Designing a minibinder against 2-amino-thiazoline-4-carboxylic acid hydrolase

A phenylalanine stands out from the helical site on this target, 2-amino-thiazoline-4-carboxylic acid hydrolase from Chloroflexota, as the only aromatic side chain in a surface of mostly aliphatic and charged residues. The structures here are models, and all effects on binding are computed estimates that no experiment has tested.

Target sequence: MPEEQPISILQQRRIEANLIKALLPAFEKELGREKTRQILTEVIMELARRTGEALRQTVPDDTLPSLASTWEPWLRGDALETEVLELSDNAYHFNVTRCKYAEMYRELGLEDLGYTLSCNRDASLVQGFSDRITLTRTQTIMEGAPFCDFRYNRKAD

Starting binder, 87 residues: DDDDDEDDAEALLKLILYLLMGGGDGFDFDFDNVPFDFDYDNKDKIFKKFLKILKKLAKKHGDLSDDELEYIAKILAQKQYDEYRRR

The two are predicted to dock like this:
Amino acid sequence: MPEEQPISILQQRRIEANLIKALLPAFEKELGREKTRQILTEVIMELARRTGEALRQTVPDDTLPSLASTWEPWLRGDALETEVLELSDNAYHFNVTRCKYAEMYRELGLEDLGYTLSCNRDASLVQGFSDRITLTRTQTIMEGAPFCDFRYNRKAD
Amino acid sequence: DDDDDEDDAEALLKLILYLLMGGGDGFDFDFDNVPFDFDYDNKDKIFKKFLKILKKLAKKHGDLSDDELEYIAKILAQKQYDEYRRR
């Protein structure tokens, strides 16, 4: 079994963001901004997919209640405020009404990377967790919206 | 030539991102395909190699201080060393 992390996911993202902030400009000058952002996006999505695969091993099945049960590390430290609209066999719909991850990236001056470093993970994570679940999300606080509209839907067996 | 340098920078960026954000959680990164020769049994040599690579990149393209580069190189070397030992 993987060891539990001694720090919150929010703290981990801050450490990662600070190191990325320090290194990324040099790579952008060497590779160009577009290529560097493409590589960053690809790595983040792959890491998220593998996280989803690991989370799947911690629950008995790939249902939406099981997926929802894996969220505690991301919520730790009151990092997200949510409003649940539906949780059923085939739908897990909620809004994120406050996101301390977005506040952290803004504090670091990294608003333009926060989506890539965090929000981009969400769809890939669920792909790693189950090929039956898809995420639809049309807006995020990271991008300036008043809330994030998470809409997970699962295809029946 | 310049294309080879760009391929090396791309591989370095992927390695650094994997080590910073993926190490320790069981990901199988393909260390055999990186264009850098590390003495994986020697953390101090790994550190010195990362430091040399980072200084070359930062001197050309960045404004990181020597202290910042050493700090980053120590983190990367520790993660690279730990990843090798886990295998």
């Amino acid at each position: 079994m993987p060891e539990e992390q001694p720090i919150s996911i929010l703290q981990q993202r801050r450490i990662e963001a600070n190191l990325i902030k320090a290194l990324l400009p040099a790579f952008e000058k060497e590779l160009g901004r577009e290529k560097t952002r493409q590589i960053l996006t690809e790595v983040i999505m792959e890491l998220a997919r593998r996280t989803g695969e690991a989370l799947r091993q911690t629950v008995p099945d790939d249902t939406l209640p099981s997926l929802a049960s894996t969220w505690e590390p991301w919520l730790r430290g009151d990092a997200l405020e949510t409003e649940v609209l539906e949780l059923s066999d085939n739908a897990y719909h909620f809004n994120v009404t406050r996101c301390k991850y977005a506040e952290m990236y803004r504090e670091l001056g990294l608003e333009d990377l926060g989506y890539t470093l965090s929000c981009n993970r969400d769809a890939s994570l669920v792909q790693g967790f189950s090929d039956r679940i898809t995420l639809t999300r049309t807006q995020t606080i990271m991008e300036g919206a008043p809330f994030c509209d998470f809409r997970y839907n699962r295809k029946a067996d | 030539d310049d294309d080879d340098d760009e391929d090396d920078a791309e591989a370095l960026l992927k390695l650094i991102l994997y080590l910073l954000m993926g190490g320790g959680d069981g990901f199988d990164f393909d260390f055999d395909n990186v264009p850098f020769d590390f003495d994986y049994d020697n953390k101090d040599k790994i550190f010195k190699k990362f430091l040399k690579i980072l200084k070359k990149l930062a001197k050309k393209h960045g404004d990181l201080s020597d202290d910042e580069l050493e700090y980053i190189a120590k983190i990367l070397a520790q993660k690279q060393y730990d990843e090798y030992r886990r295998r």

That phenylalanine is target Phe27, not to be confused with the binder's own Phe27, which sat in a loop. The binder's helix 1 lay along the site, with helices 2 and 3 adding contacts near target Glu30 and Leu19. All edits are to the binder, and each variant was compared with its parent, the best design up to that point.

1. L57M left computed binding about level, and the parent stayed. In helix 2, methionine rested against target Ala26 and Phe27 just as leucine had, so either nonpolar side chain seemed to fit.

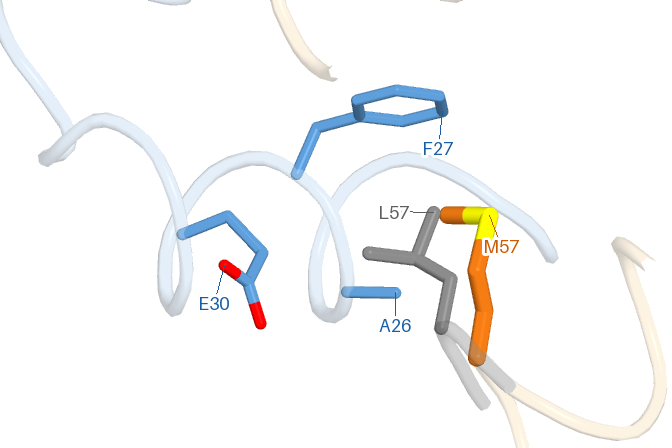
L57M beside target Ala26, Phe27 and Glu30, with the old side chain gray, the new one orange and target residues blue. Only one of the repeated predictions is pictured each time, with dashes for its possible hydrogen bonds; the text follows the consensus of the predictions, so the two can differ.

2. I16T, F27L and I75K together were predicted to bind worse and were dropped. Ile16 in helix 1 had pressed on target Phe27, which threonine only grazed. The loop leucine kept target Arg50 but exchanged Leu47 for Thr51, and Lys75 in helix 3 lost isoleucine's contact with target Leu19. Reduced nonpolar packing is a plausible cause, though no single edit can be blamed.

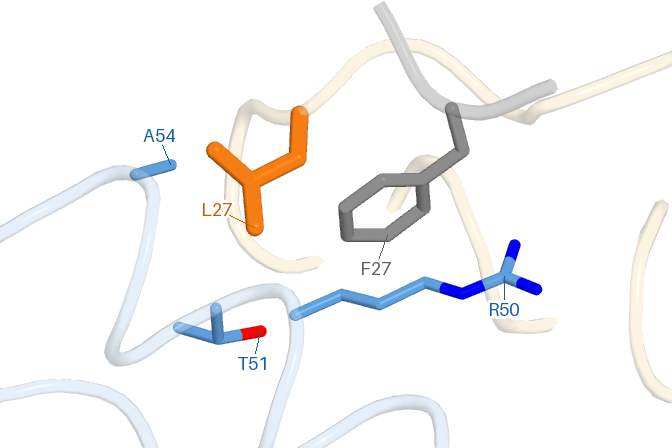
F27L near target Arg50, Thr51 and Ala54, with the old binder laid onto the new pose.

3. F27Y, D28N and N42D, all in loops, were predicted to be tolerated, with no gain to displace the parent. Tyrosine kept the ring against target Leu47 and Arg50. Position 28 only brushed that arginine before and after, and position 42 stayed clear of the target.

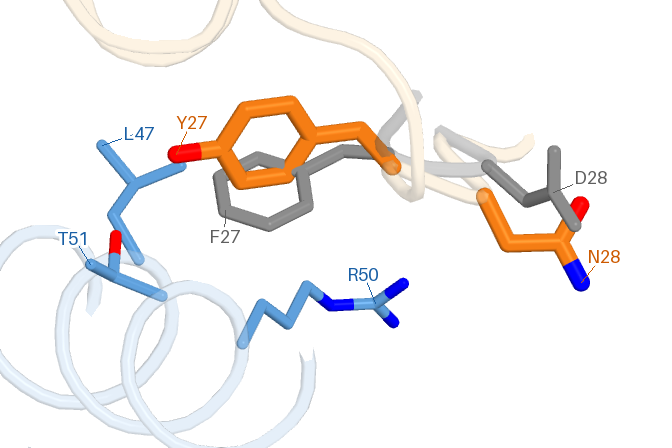
F27Y and D28N with target Leu47, Arg50 and Thr51.

4. With F27A, the modelled interaction was about as strong as before, and the parent was retained. Alanine gave up the ring's contacts with target Leu47 and Arg50, and binder Met21 also slipped off Leu47. The loop's packing apparently contributed little in this parent.

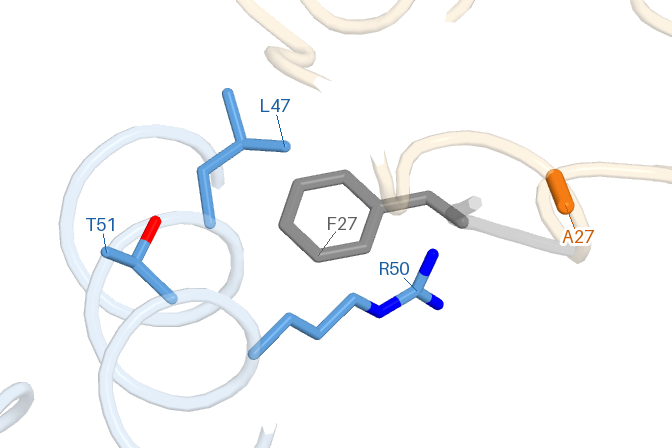
F27A with target Leu47, Arg50 and Thr51.

5. L20I with F27Y made no real difference to computed binding and was not adopted. Ile20 in helix 1 kept leucine's contact with target Leu19 and also reached Glu16, while tyrosine again lay against target Leu47 and Arg50. Binder Glu6 lost touch with target Leu31.

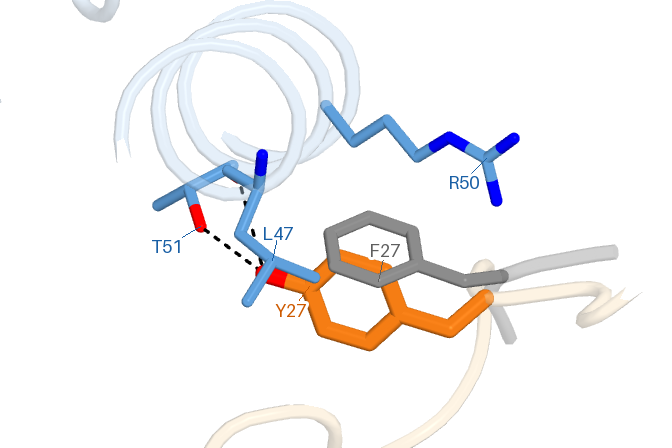
F27Y against target Leu47, Arg50 and Thr51.

6. D5Y was predicted to be neutral, so the parent remained. Asp5 in helix 1 had skimmed target Glu30, and tyrosine found no lasting partner. Elsewhere, binder Asp25 gained a salt bridge to target Arg13 and a hydrogen bond to Thr51, while binder Phe27 and Glu6 lost their packing. These shifts may have offset one another.

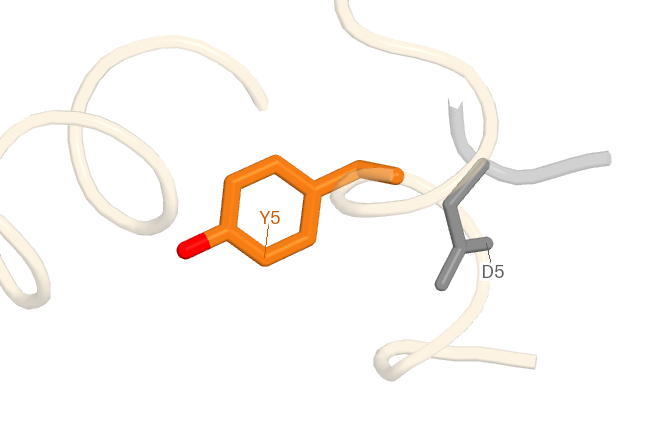
D5Y with the old binder laid onto the new pose and no target residue close enough to draw.

7. E6K and K14R, both in helix 1, were predicted to bind better, and this variant became the parent. Lys6 touched target Leu31 as glutamate had. Arg14 kept lysine's packing on target Ile39 and added a salt bridge to Glu42. Arginine's longer reach may have helped, as may a positive charge at position 6 near target Glu30, but the variant did not separate them.

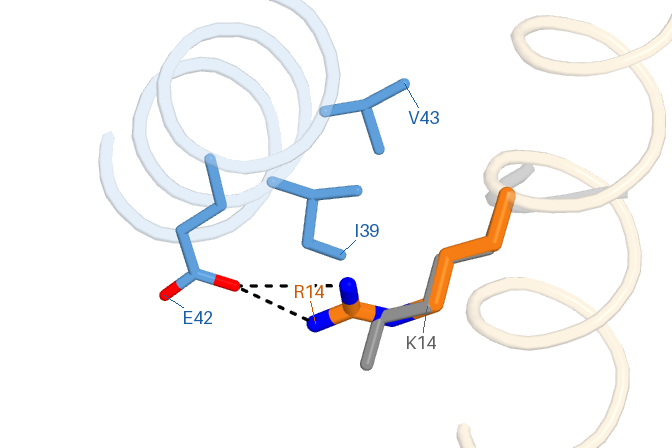
K14R with target Ile39, Glu42 and Val43.

8. Computed binding went down with E10I and L20P, and both helix 1 edits were discarded. Ile10 lay against target Leu31 and Ile39 but could not replace glutamate's salt bridge to Lys35. Pro20 lost target Leu19, and nearby contacts shifted, with binder Met21 leaving target Ile44 and binder Ile75 leaving Leu19. Proline lacks the backbone NH that a helix uses for hydrogen bonding, so distortion could have added to the cost.

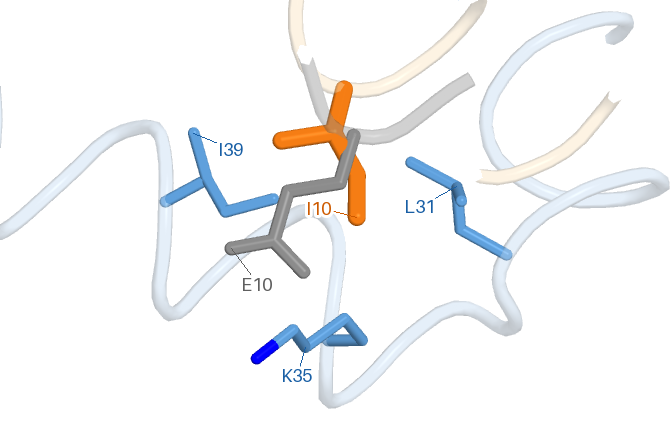
E10I among target Leu31, Lys35 and Ile39.

9. K43E, H61N and Y71E improved the modelled interface and were all carried forward. Position 43 in helix 2 made no lasting target contact either way. Asn61, in the same helix, preserved histidine's hydrogen bonds to target Lys29 and Glu30 and also touched Ala26. Glu71 in helix 3 gave up tyrosine's contact with target Leu19, while binder Tyr18 gained target Val43. These small changes do not reveal which edit helped.

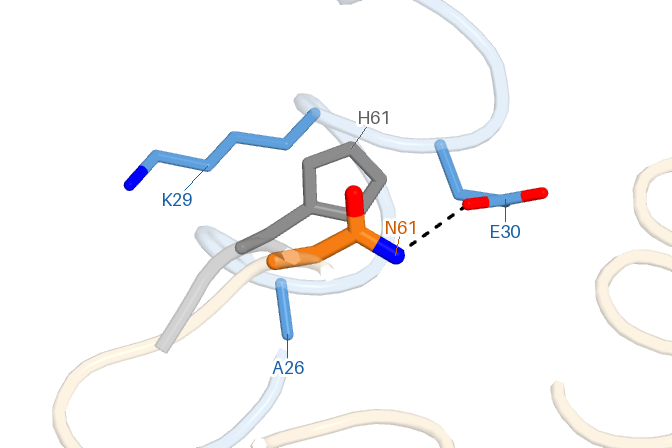
H61N next to target Ala26, Lys29 and Glu30.

10. L17D was predicted to be severely damaging and was rejected. Leu17 in helix 1 had nestled among target Ile20, Leu40 and Val43, of which aspartate reached only Val43. Binder Asn61 also lost its hydrogen bond to target Glu30, though binder Asp25 gained one to Thr51. The likely problem was putting a carboxylate, which needs water or polar partners, into a greasy hollow.

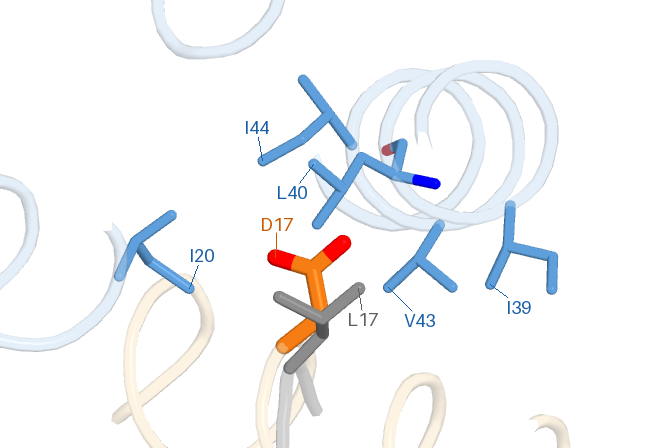
L17D surrounded by target Ile20, Ile39, Leu40, Val43 and Ile44.

11. The modelled interaction got stronger with M21V, which gave the next parent. Met21 in helix 1 had been touching target Glu16 and Ile44, and valine held both while adding Leu47. Binder Ala9 gained target Phe27 and binder Ile72 gained Leu19, although binder Ile16 left Leu23 and binder Asn61 lost its backbone hydrogen bond to Lys29. The compact side chain may have let the helix settle more snugly.

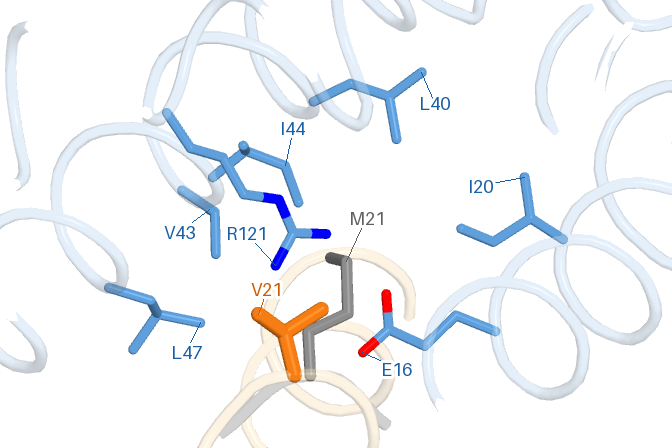
M21V with target residues including Glu16, Ile44 and Leu47.

12. K6E sent computed binding sharply down, so Lys6 stayed. Both side chains only grazed target Glu30 and Leu31, although binder Ala9 came off target Phe27. Charge offers a likelier explanation than packing, since glutamate would repel Glu30 even without close contact. This suggests that E6K contributed to the gain in variant 7.

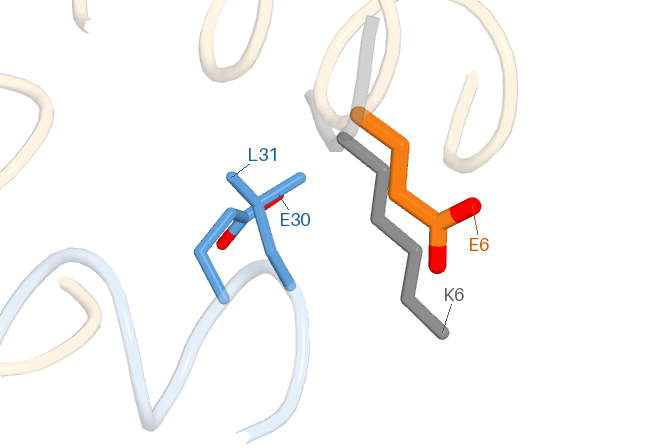
K6E near target Glu30 and Leu31.

13. F27Y with K52R was predicted to bind worse and was set aside. Tyrosine kept the loop's contacts with target Leu47 and Arg50, and position 52 in helix 2 remained off the interface. Binder Ala9 lost target Phe27 while binder Ile16 regained Leu23, but the edited residues' own contacts do not explain the decline.

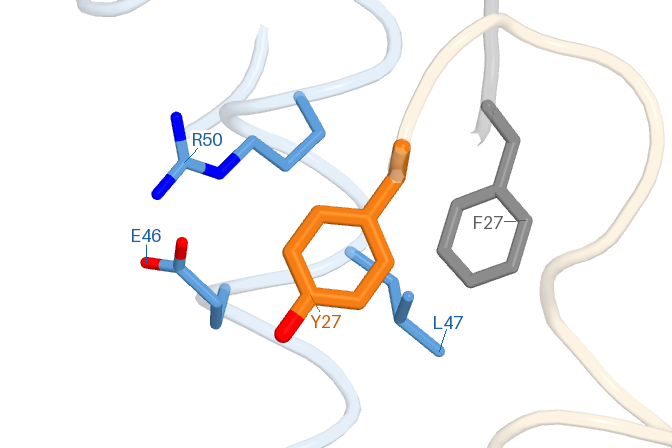
F27Y alongside target Glu46, Leu47 and Arg50.

14. With F27Y and N42D, the modelled interface deteriorated greatly, and the parent stood. Tyrosine added target Glu46 to Leu47 and Arg50, position 42 still touched no target residue, and binder Ala9 again lost target Phe27. Both edits had been predicted to be tolerated in variant 3, so their effect may depend on the surrounding sequence.

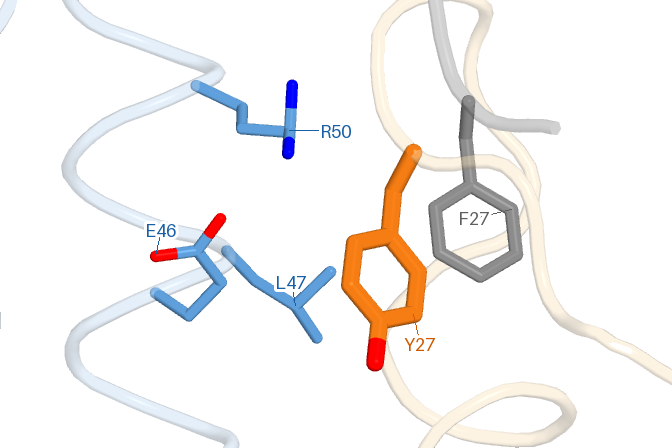
F27Y near target Glu46, Leu47 and Arg50, with the old binder laid onto the new pose.

15. K60A made the modelled interaction far weaker and was not kept. Lys60 in helix 2 had formed a salt bridge with target Glu30, whereas alanine merely brushed target Lys29. With no other contact changing, that charge pair looks important, which agrees with the result at position 6.

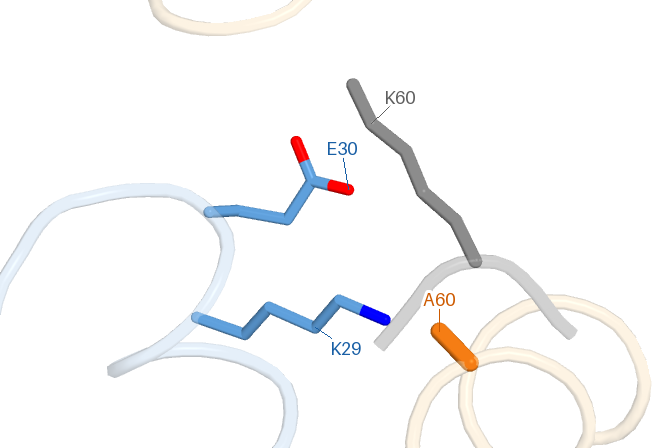
K60A facing target Lys29 and Glu30.

16. F27Y and D63G were predicted to bind much worse, leaving the parent in place. Tyrosine retained target Leu47 and Arg50, and loop position 63 had no stable target contact before or after. However, binder Ala9, Tyr18 and Ile72 lost target Phe27, Val43 and Leu19, respectively. Glycine might have loosened the loop, but its effect cannot be separated from tyrosine's.

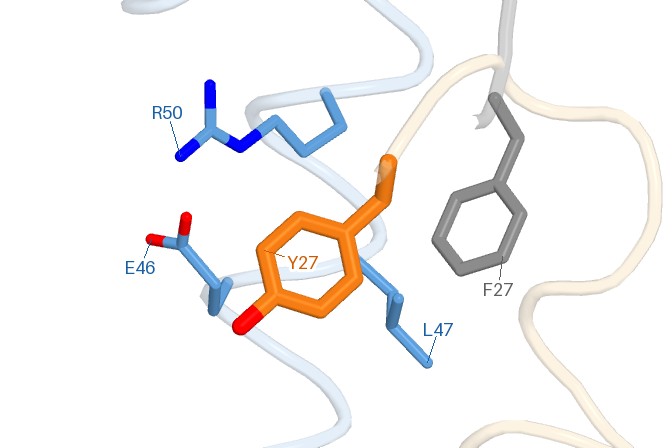
F27Y with target Glu46, Leu47 and Arg50.

17. Computed binding fell steeply with A9D, L13Y and I72E, and the variant was abandoned. No reliable bound arrangement emerged, so its contacts are unknown. In the parent, Ala9 and Leu13 of helix 1 had both met target Phe27, with Ala9 also against Glu30 and Leu31, and Ile72 of helix 3 had covered target Leu19 and Leu23. Two new negative charges and a bulky ring probably suited these largely nonpolar spots poorly.

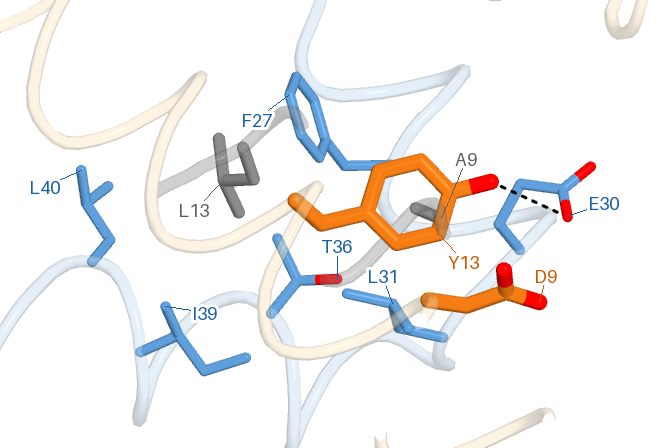
L13Y and A9D with target residues including Phe27, Glu30, Leu31 and Ile39.

18. L12M was predicted to be strongly damaging and was turned down. Methionine in helix 1 still touched target Phe27, as leucine had. Binder Ile72 lost target Leu19, but other contacts were gained, so the contacts do not account for so large a drop. Leucine's branched shape may fit the ring better.

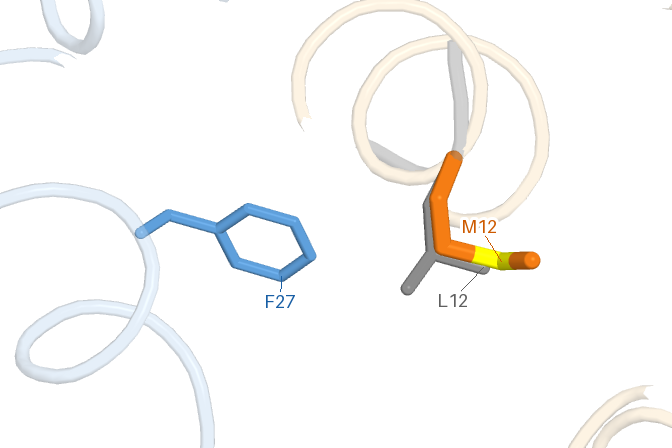
L12M against target Phe27.

The best design overall was variant 11, carrying E6K, K14R, M21V, K43E, H61N and Y71E. It was predicted to bind far better than the start, with a confidently modelled interface.

Final sequence: DDDDDKDDAEALLRLILYLLVGGGDGFDFDFDNVPFDFDYDNEDKIFKKFLKILKKLAKKNGDLSDDELEEIAKILAQKQYDEYRRR

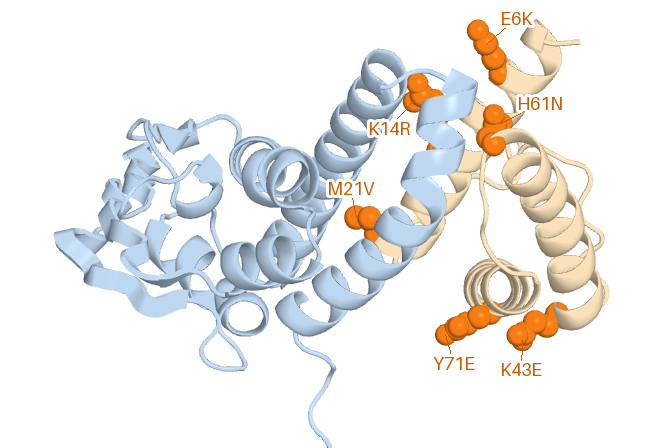
The final complex, with the target pale blue, the binder pale orange and side chains that differ from the start as orange spheres.

For this target, the predictions favor an aliphatic binder face edged with matching charges. Binder Ala9, Leu12, Leu13, Ile16 and Leu57 surrounded target Phe27. Leu17 filled the hollow between target Ile20, Leu40 and Val43, and a compact valine was preferred to methionine at binder position 21. Binder Leu20, Ile72 and Ile75 covered target Leu19, though the evidence for them came only from combined edits.

At the edges, the models favor lysines at binder positions 6 and 60, near target Glu30. Binder Glu10 and Arg14 paired with target Lys35 and Glu42, but neither was tested alone. The loop ring at binder position 27 looked dispensable early on, yet every later variant with tyrosine there was predicted to bind worse, so phenylalanine is the safer choice.

The predictions argue against burying charge in the nonpolar face, adding acid or removing lysine near target Glu30, and probably putting proline in helix 1. Even conservative swaps deserve checking, since methionine for leucine was predicted to be tolerated at binder position 57 and very costly at position 12.